# Mutating a nanobody against a CRP-like cAMP-binding protein from Hoyosella

Target sequence: MPLRPDDVDALAARIQARSYDFAERIFTGGEASAGVWIVKSGRVELTVGSGKRRVVVQILRGGDVDGDVQHFLGHPMPYSAHALGDATLLFLGVRDFEDLLSRHPTVARRWLQTVAQRVATSQDRIIGLLGCGMVEQVARMLIDEAVDGVVELPQKTLAAMLGVQRQSLNRVLKKFERAGFVRVRYSAVDILNMHGLAAAVTA

Starting nanobody, numbered sequentially like the target: QVQLQESGGGLVQPGGSLRLSCAASGTTDNSYFMGWYRQAPGKERELVASILHKVFIFYAESVEGRFTISRDNVKNTLYLQMNSLKPEDTAMYYCRDANTNSWGQGTQVTVSS

Structure prediction before any mutation:
């Protein structure tokens, strides 16, 4: 069945744009997936646990998608989501999402490709976490998270992404700083020598 | 309101390529679901392709594999790359923002056999 202008209008009427302020909760772990979330702008932090046991699973950015896999599997959300600053997300409820996919197989095929890419990306992250010593893990994370040579995340978040104590992370950052690879700033890490940092990844 | 200006149309031989552009101006804060439509003489306007932000992309079956829609959110510009053009692709092409129901004035694409 060809996609008609009325189908676009119906979908546009069903999509909800939702704005969030820093630290505002978007969804809570343990809840059923209500639908599909798409980050339009800003950053979203996915977390498991609390306090000293808090782990950051991923930072979502513009274009990233969540909620669809848990819906497909009938599983509760495995983590909570919070905005890291001003963020705008687009939301499509489960009924409307299923209607879209059932009516338009080409959309469903393209959606499958996006899920496959996310699986591949997650596998790469797992390999980094399990196959590397801490120095290499920190170097890999800094390279992966950098935008224009800057990792704009607080050390608390970076430590939580690696599942380590903040002081352990800081020890490695100081080592890199003494070597001239990085410069540590408030809530940011500048990469001064990407080649040197990349060499640490090969250990 | 969003104002839309299409460009890039023209006359091309079958098998040729064209790239359409749609520059969006004005209040674009809620502009995240855009698309291309076309209307041949004596026919109803039909959807060619649409894109929700960067994630949901839809194509008409008649253009799947030949046309590619994309969007530059920094420049607020929507693109349609049209390859392997056929005489049946001859039409006036319109850019639309579904969020505001805004339309451009159109750009003509003519594929002569």
């Amino acid at each position: 069945m060809p996609l008609r202008p009325d189908d676009v209008d119906a979908l546009a009427a069903r999509i909800q744009a939702r704005s969030y302020d820093f630290a505002e909760r978007i969804f809570t772990g343990g809840e059923a997936s209500a639908g599909v979330w798409i980050v339009k702008s800003g950053r979203v932090e996915l977390t498991v646990g609390s306090g000293k046991r808090r782990v950051v699973v991923q930072i979502l950015r513009g274009g990233d998608v969540d909620g669809d896999v848990q819906h497909f599997l009938g599983h509760p959300m495995p983590y909570s989501a919070h905005a890291l600053g001003d963020a705008t997300l687009l939301f499509l409820g489960v009924r409307d999402f299923e209607d879209l996919l059932s009516r338009h197989p080409t959309v469903a095929r393209r959606w499958l490709q996006t899920v496959a890419q996310r699986v591949a990306t997650s596998q790469d992250r797992i390999i980094g976490l399990l196959g590397c010593g801490m120095v290499e893990q920190v170097a890999r994370m800094l390279i992966d998270e950098a935008v224009d040579g800057v990792v704009e995340l607080p050390q608390k978040t970076l430590a939580a992404m690696l599942g380590v104590q903040r002081q352990s992370l800081n020890r490695v950052l100081k080592k890199f700083e003494r070597a001239g690879f990085v410069r540590v700033r408030y809530s940011a890490v500048d990469i001064l020598n990407m080649h040197g940092l990349a060499a640490a990844v090969t250990a | 309101q969003v104002q839309l200006q299409e460009s890039g149309g023209g006359l091309v031989q079958p098998g040729g390529s064209l790239r359409l552009s749609c520059a969006a101006s004005g209040t674009t804060d809620n502009s995240y679901f855009m698309g291309w439509y076309r209307q041949a003489p004596g026919k109803e306007r039909e959807l060619v392709a649409s894109i929700l932000h960067k994630v949901f992309i839809f194509y008409a079956e008649s253009v799947e594999g030949r046309f590619t829609i994309s969007r530059d959110n920094v420049k607020n510009t929507l693109y349609l790359q049209m390859n392997s053009l056929k005489p049946e692709d001859t039409a006036m092409y319109y850019c639309r923002d579904a969020n505001t129901n805004s339309w451009g004035q159109g750009t003509q694409v003519t594929v002569s056999s």

All structures and binding effects here were computed rather than measured, with each design judged by a model's score for its interface.

## Trial 1: Tyr32Leu + His53Glu + Val55Thr

In the starting nanobody, the initial baseline, Tyr32 in CDR1 lay against the target's Ile15, Ala17, Lys40 and Leu90. In CDR2, His53 hydrogen-bonded to the target's Lys40 backbone, and Val55 touched Ile38, Gly63, Val65 and Trp111.

Predicted affinity was far lower, and the model could not place the variant reliably. Added polarity beside a largely hydrophobic surface may have hurt, but no single mutation can be blamed.

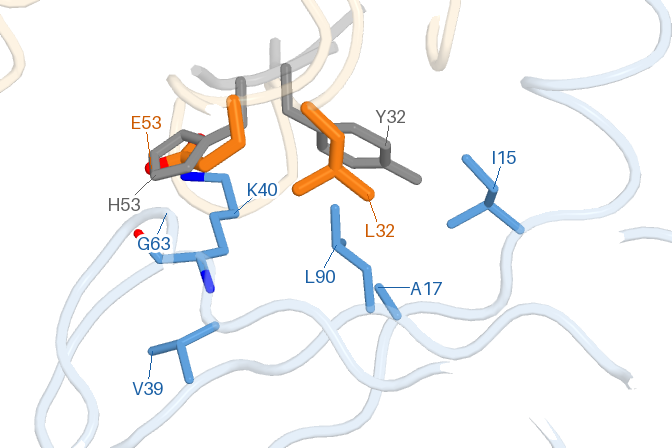
Tyr32Leu and His53Glu near the target's Ile15, Lys40 and Leu90, with old side chains gray, new ones orange and target residues blue. Here and below, any dashes link polar atoms that lie close in one sampled model; some don't hold up in repeat predictions, and the text doesn't count them.

## Trial 2: Phe33Val + Lys54Gly + Phe58Ile

The nanobody's Phe33 covered the target's helical Val8, Leu11 and Ala12, while Lys54 grazed Gly62 and Phe58 met Leu3, Leu11 and Val107.

Computed binding hardly moved, so the baseline stayed. Val33 kept the target's Leu11 and Ala12, Ile58 touched Leu3 and His104, and Gly54 made no lasting contact. The binder's Ser50 and Leu52 picked up Val8 and Leu11, perhaps compensating for the smaller side chains.

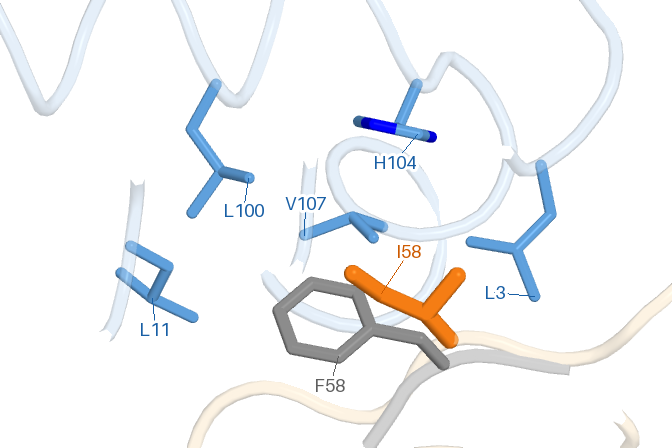
Phe58Ile beside the target's Leu3, His104 and Val107.

## Trial 3: Leu52Asp + Phe56Met + Phe58Asn

All three CDR2 residues had hydrophobic partners on the target: Ile15 and Leu90 for Leu52; Ile38, Leu100 and Trp111 for Phe56; and Leu3, Leu11 and Val107 for Phe58.

The variant was far inferior by the score and had no dependable binding pose. Burying aspartate and asparagine probably cost hydration that this surface could not repay.

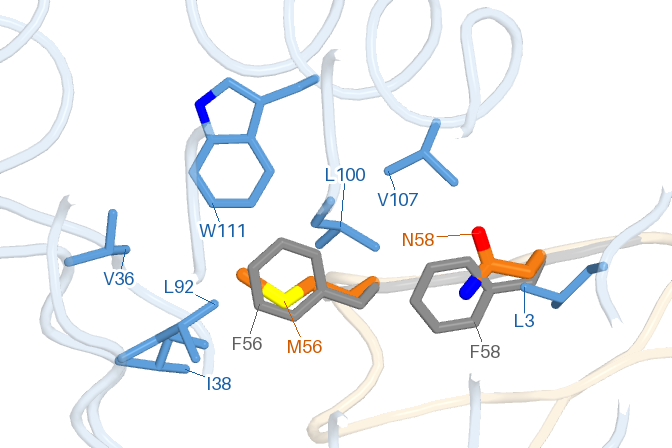
Phe58Asn and Phe56Met, overlaid on the baseline pose, near the target's Leu3, Val107 and Trp111.

## Trial 4: Ser50Val + Leu52Gly

The binder's Ser50 only brushed the target's Leu3 and Val8, whereas Leu52 rested on Ile15 and Leu90.

Computed binding went down sharply, leaving the pose uncertain. Glycine likely removed useful packing and loosened CDR2.

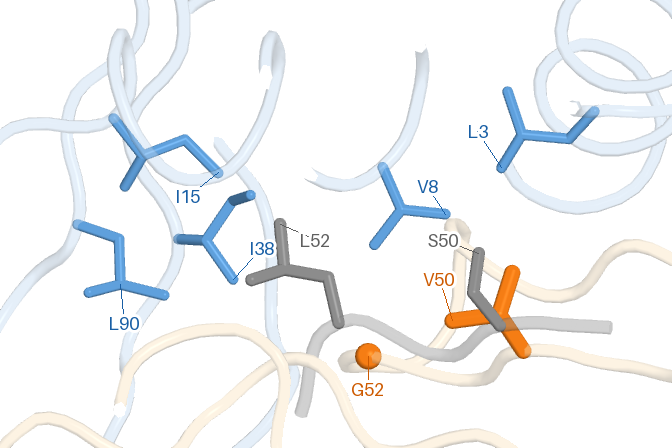
Ser50Val and Leu52Gly near the target's Val8, Ile15 and Leu90.

## Trial 5: Asn30Asp + Lys54Asp + Val55Gly

The nanobody's Asn30 had no steady partner, Lys54 skimmed the target's Gly62, and Val55 sat against Ile38, Gly63, Val65 and Trp111.

Predicted affinity was much lower, and no convincing complex emerged. Either the added negative charge or the missing side chain at 55 could be responsible.

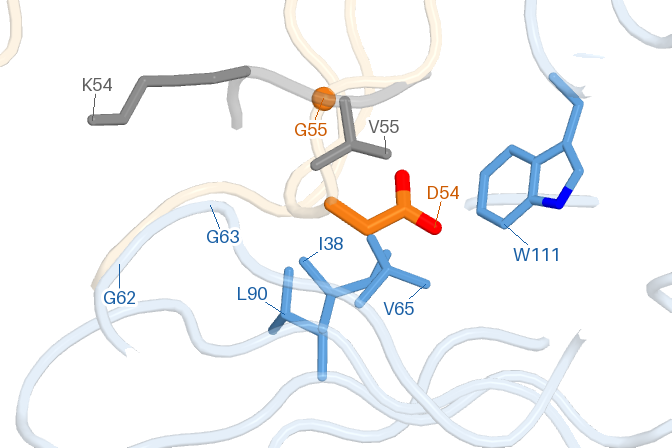
Val55Gly and Lys54Asp, overlaid on the baseline pose, near the target's Ile38, Gly62 and Val65.

## Trial 6: Leu52Phe + Arg96Lys

The binder's Leu52 contacted the target's Ile15 and Leu90, and Arg96 in CDR3 formed a salt bridge with the target's Asp9.

The score was essentially unchanged, and the baseline stood. Lys96 preserved the bridge, and Phe52 retained Ile15. The binder's His53 moved its hydrogen bond from the Lys40 backbone to that of Gly63, suggesting that the loop adjusted around the larger ring.

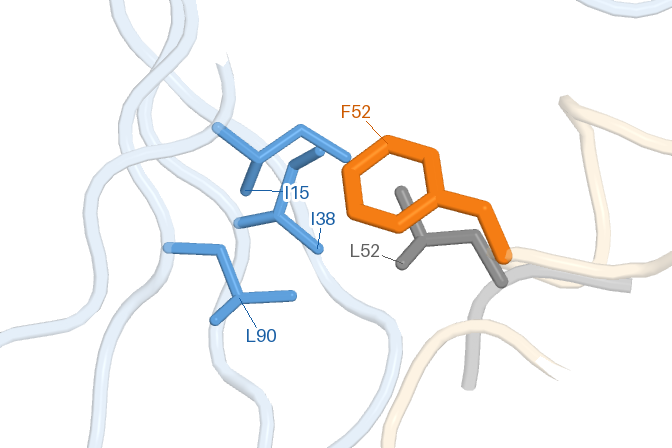
Leu52Phe beside the target's Ile15, Ile38 and Leu90.

## Trial 7: Tyr32Val + Ser50Val

The nanobody's Tyr32 spanned the target's Ile15, Ala17, Lys40 and Leu90, while Ser50 was at the fringe of Leu3 and Val8.

Computed binding held level, and neither mutation was kept. Val32 still reached Lys40 and Leu90, so a ring seemed dispensable there. Val50 remained peripheral, and its tolerance here points to Leu52Gly as the problem in trial 4.

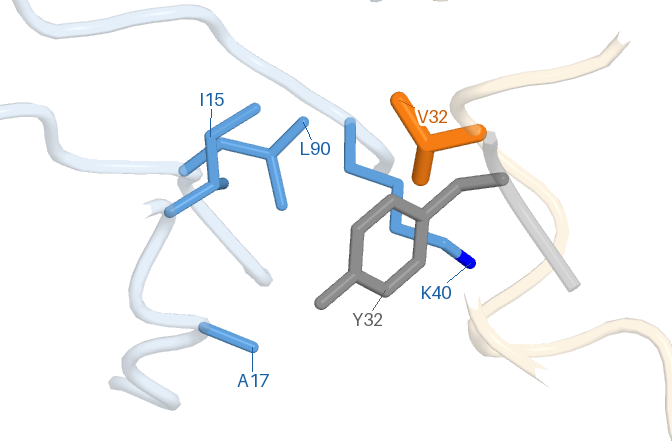
Tyr32Val near the target's Ile15, Lys40 and Leu90.

## Trial 8: Tyr32Gln + Leu52Ile + Arg96Leu

The binder's Tyr32 and Leu52 shared the target's Ile15 and Leu90, and Arg96 paired with Asp9.

By the score this was far inferior, with no trustworthy pose. Leucine cannot form the salt bridge, though a polar residue at 32 or altered branching at 52 may also have mattered.

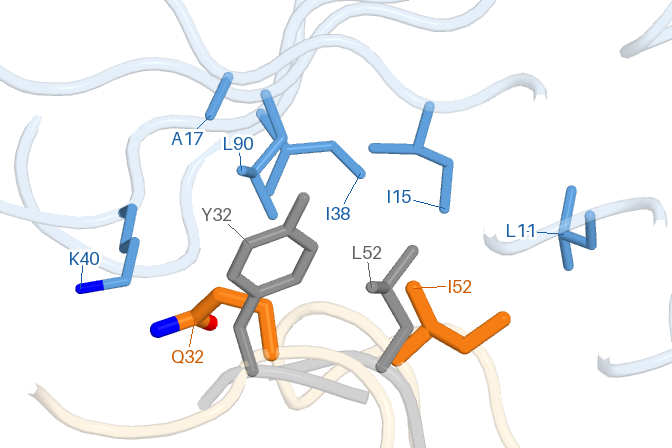
Tyr32Gln and Leu52Ile, overlaid on the baseline pose, near the target's Ile15, Lys40 and Leu90.

## Trial 9: Leu52Met + Phe56Leu

In CDR2, Leu52 leaned on the target's Ile15 and Leu90, and Phe56 on Ile38, Leu100 and Trp111.

Predicted affinity was about the same, so the baseline remained. Met52 kept both partners, Leu56 held only Trp111, and the binder's His53 again switched to the target's Gly63 backbone. Preserving hydrophobic character apparently sufficed.

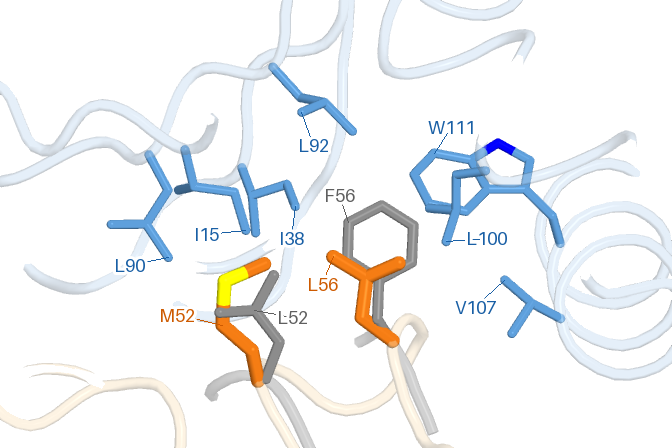
Phe56Leu and Leu52Met near the target's Ile15, Leu90 and Trp111.

## Trial 10: Phe58Lys + Tyr59Trp + Arg96Val

The nanobody's Phe58 nestled against the target's Leu3, Leu11 and Val107, Tyr59 lightly touched Arg110, and Arg96 bridged to Asp9.

Computed binding went far down, and the model settled on no clear arrangement. Putting a charge in a hydrophobic patch and removing the salt bridge were both plausible causes.

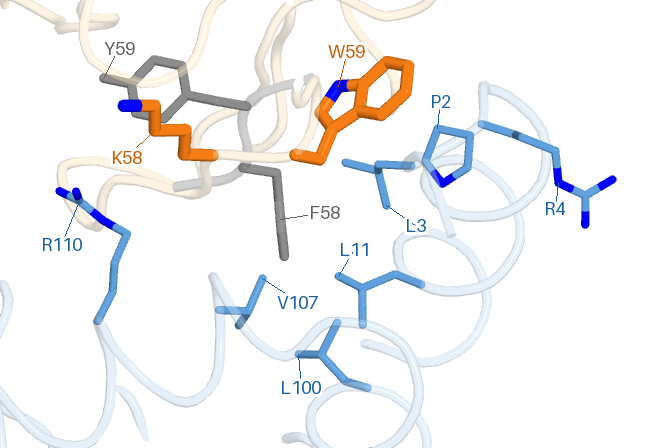
Phe58Lys and Tyr59Trp, overlaid on the baseline pose, near the target's Leu3, Val107 and Arg110.

## Trial 11: Phe33Met + Lys54Ser + Phe58Arg

The binder's Phe33 faced the target's Val8, Leu11 and Ala12, Lys54 was just within reach of Gly62, and Phe58 met Leu3, Leu11 and Val107.

This design was greatly inferior by the score and could not be positioned with confidence. Since smaller residues at 33 and 54 had been tolerated, the charge at 58 was the likeliest cause.

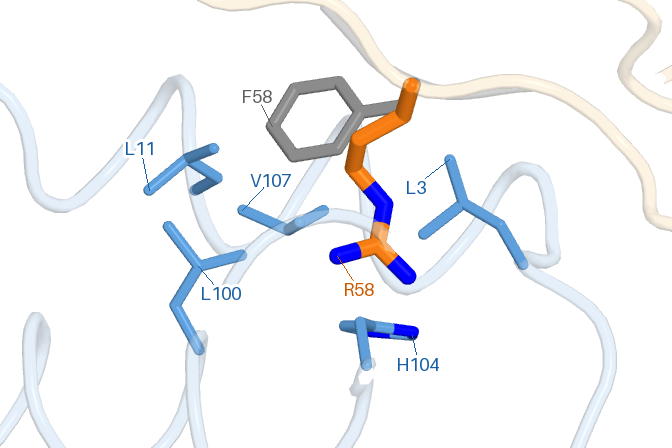
Phe58Arg, overlaid on the baseline pose, near the target's Leu3, Leu11 and Val107.

## Trial 12: Phe56Tyr + Ala98Met

The nanobody's Phe56 sat among the target's Ile38, Leu100 and Trp111, while Ala98 in CDR3 grazed Val8 and Ala12.

Predicted affinity was far lower, with no credible pose. The tyrosine hydroxyl may have been buried without a partner, or methionine may have crowded the target's helix.

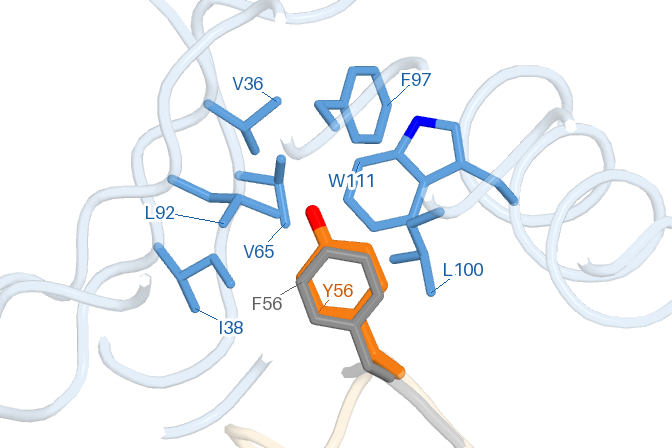
Phe56Tyr, overlaid on the baseline pose, among the target's Ile38, Leu100 and Trp111.

## Trial 13: Lys54Gly + Val55Thr + Phe56Leu

Along CDR2, Lys54 brushed the target's Gly62, Val55 touched Ile38, Gly63, Val65 and Trp111, and Phe56 contacted Ile38, Leu100 and Trp111.

The score was comparable, and the baseline was retained. Thr55 hydrogen-bonded to the Gly63 backbone and stayed against Val65, Leu56 kept Trp111, and Gly54 had no partner. The new bond may have offset lost packing, and threonine alone seems unlikely to explain trial 1.

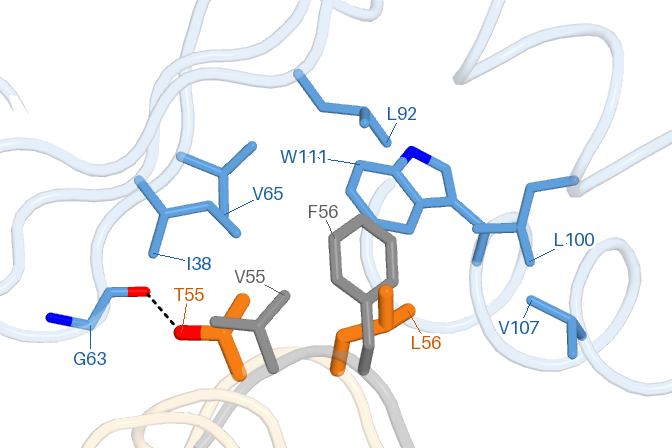
Phe56Leu and Val55Thr near the target's Gly63, Val65 and Trp111.

## Trial 14: Tyr32Phe + Phe56Tyr

These mutations removed a hydroxyl from the binder's Tyr32, beside the target's Ile15, Ala17, Lys40 and Leu90, and added one to Phe56, beside Ile38, Leu100 and Trp111.

Computed binding dropped steeply, and the pose was unresolved. Phe56Tyr was shared with trial 12, strengthening the suspicion that this site disfavors a hydroxyl, although it was never tested alone.

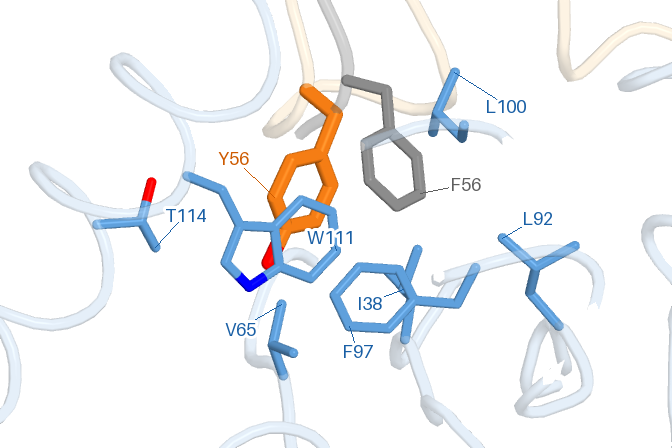
Phe56Tyr near the target's Ile38, Leu100 and Trp111.

## Trial 15: Tyr32Asn + Leu52Ile + Phe58Val

The nanobody's Tyr32 and Leu52 both covered the target's Ile15 and Leu90, and Phe58 covered Leu3, Leu11 and Val107.

Predicted affinity was much lower, without a reliable complex. As in trial 8, a polar residue at 32 accompanied isoleucine at 52, so their effects cannot be separated. Valine may also have been too small at 58.

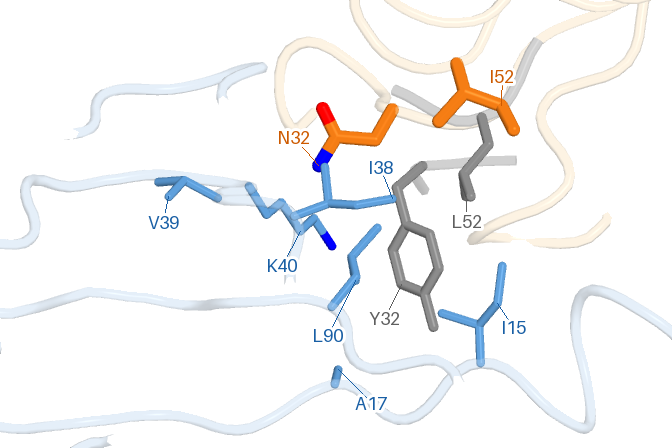
Tyr32Asn and Leu52Ile near the target's Ile15, Lys40 and Leu90.

## Trial 16: Tyr59Phe + Arg96Lys

The binder's Tyr59 made only glancing contact with the target's Arg110, and Arg96 was paired with Asp9.

The variant was superior by the score and became the baseline, carrying both mutations forward. Phe59 still just grazed Arg110, Lys96 maintained the salt bridge, and the binder's Val55 lost Ile38. These contacts do not explain the gain.

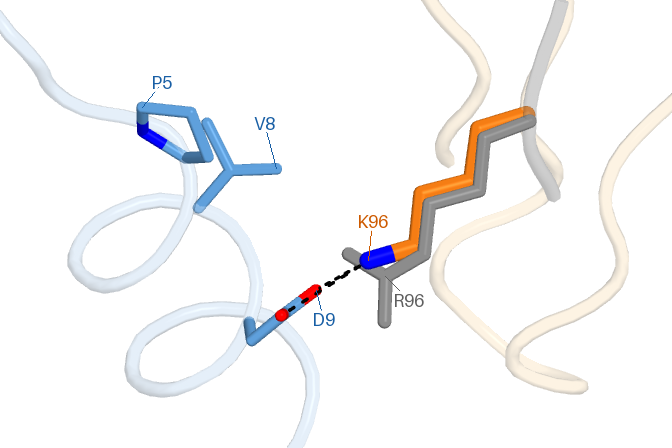
Arg96Lys beside the target's Pro5, Val8 and Asp9.

## Trial 17: Ile57Asp + Lys96Asn

In the new baseline, the backbone of CDR2's Ile57 hydrogen-bonded to the target's Arg110, and Lys96 bridged to Asp9.

Computed binding went down, so both mutations were dropped. Asp57 kept the hydrogen bond and added a salt bridge to Arg110, but Asn96 lost steady contact with the target. The new charge pair apparently could not replace the old one, though the binder's Phe56 also changed partners.

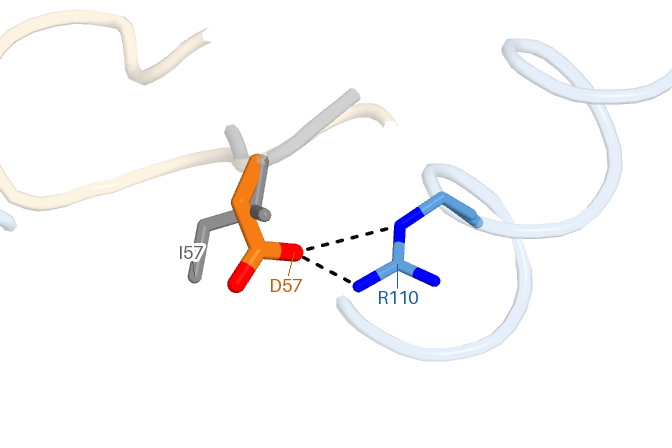
Ile57Asp beside the target's Arg110.

## Trial 18: Phe33Leu + Val55Ala + Phe58Tyr

The baseline's Phe33 lay on the target's Val8, Leu11 and Ala12, Val55 on Gly63, and Phe58 on Leu3 and Val107.

Predicted affinity was far higher, and all three mutations entered the baseline. Leu33 kept the same helix contacts, and Ala55 touched Ile38 as well as Gly63. Tyr58 retained its packing and added a hydrogen bond to the target's Leu3 backbone, while the binder's Phe56 shifted toward Val107 and Arg110. A satisfied hydroxyl and a closer fit may both have helped, but no mutation was isolated.

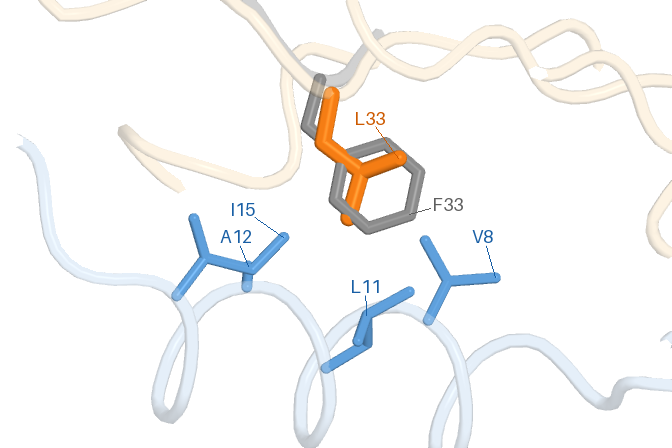
Phe33Leu against the target's Val8, Leu11 and Ala12.

## The best design

The design from trial 18 was best overall, with a confidently modelled interface and far higher predicted affinity than the start. It carried Phe33Leu + Val55Ala + Phe58Tyr + Tyr59Phe + Arg96Lys.

Final sequence: QVQLQESGGGLVQPGGSLRLSCAASGTTDNSYLMGWYRQAPGKERELVASILHKAFIYFAESVEGRFTISRDNVKNTLYLQMNSLKPEDTAMYYCKDANTNSWGQGTQVTVSS

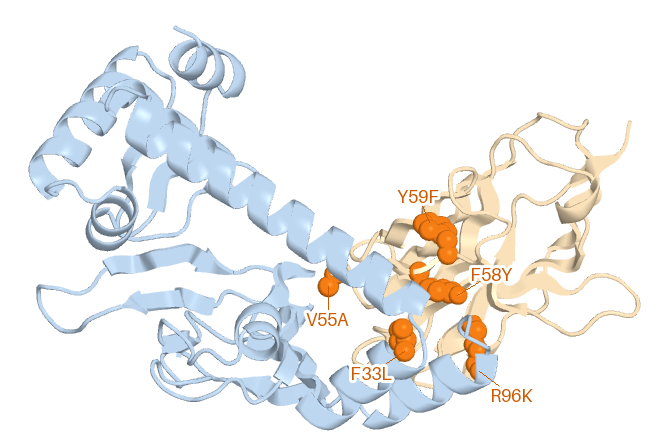
The final complex, with the target pale blue, the nanobody pale orange and side chains that differ from the start as orange spheres.

## What the target wants

The predictions favor a hydrophobic binding face built mainly from CDR1 and CDR2. Binder position 32 suits tyrosine or valine near the target's Lys40 and Leu90, and 52 suits leucine, methionine or phenylalanine against Ile15. The best design used leucine at 33 on the Val8 to Ala12 helix, small alanine at 55 by Ile38, and phenylalanine at 56 against Trp111, where leucine was also tolerated. Its framework residues Tyr37 and Leu47 covered the target's Pro5, Leu3 and Val8.

Polar groups appear to work where they have a partner. The predictions favor lysine or arginine at binder position 96 for the target's Asp9, and tyrosine at 58 for the Leu3 backbone. In the final model, the binder's His53 also hydrogen-bonded to the Lys40 backbone, and Glu64 paired with Arg110.

Since mutations always came in groups, the warnings are inferences. The predictions argue against glutamine or asparagine at 32, aspartate or isoleucine at 52, glycine at 52 or 55, tyrosine at 56, charged or small side chains at 58, and losing the positive charge at 96.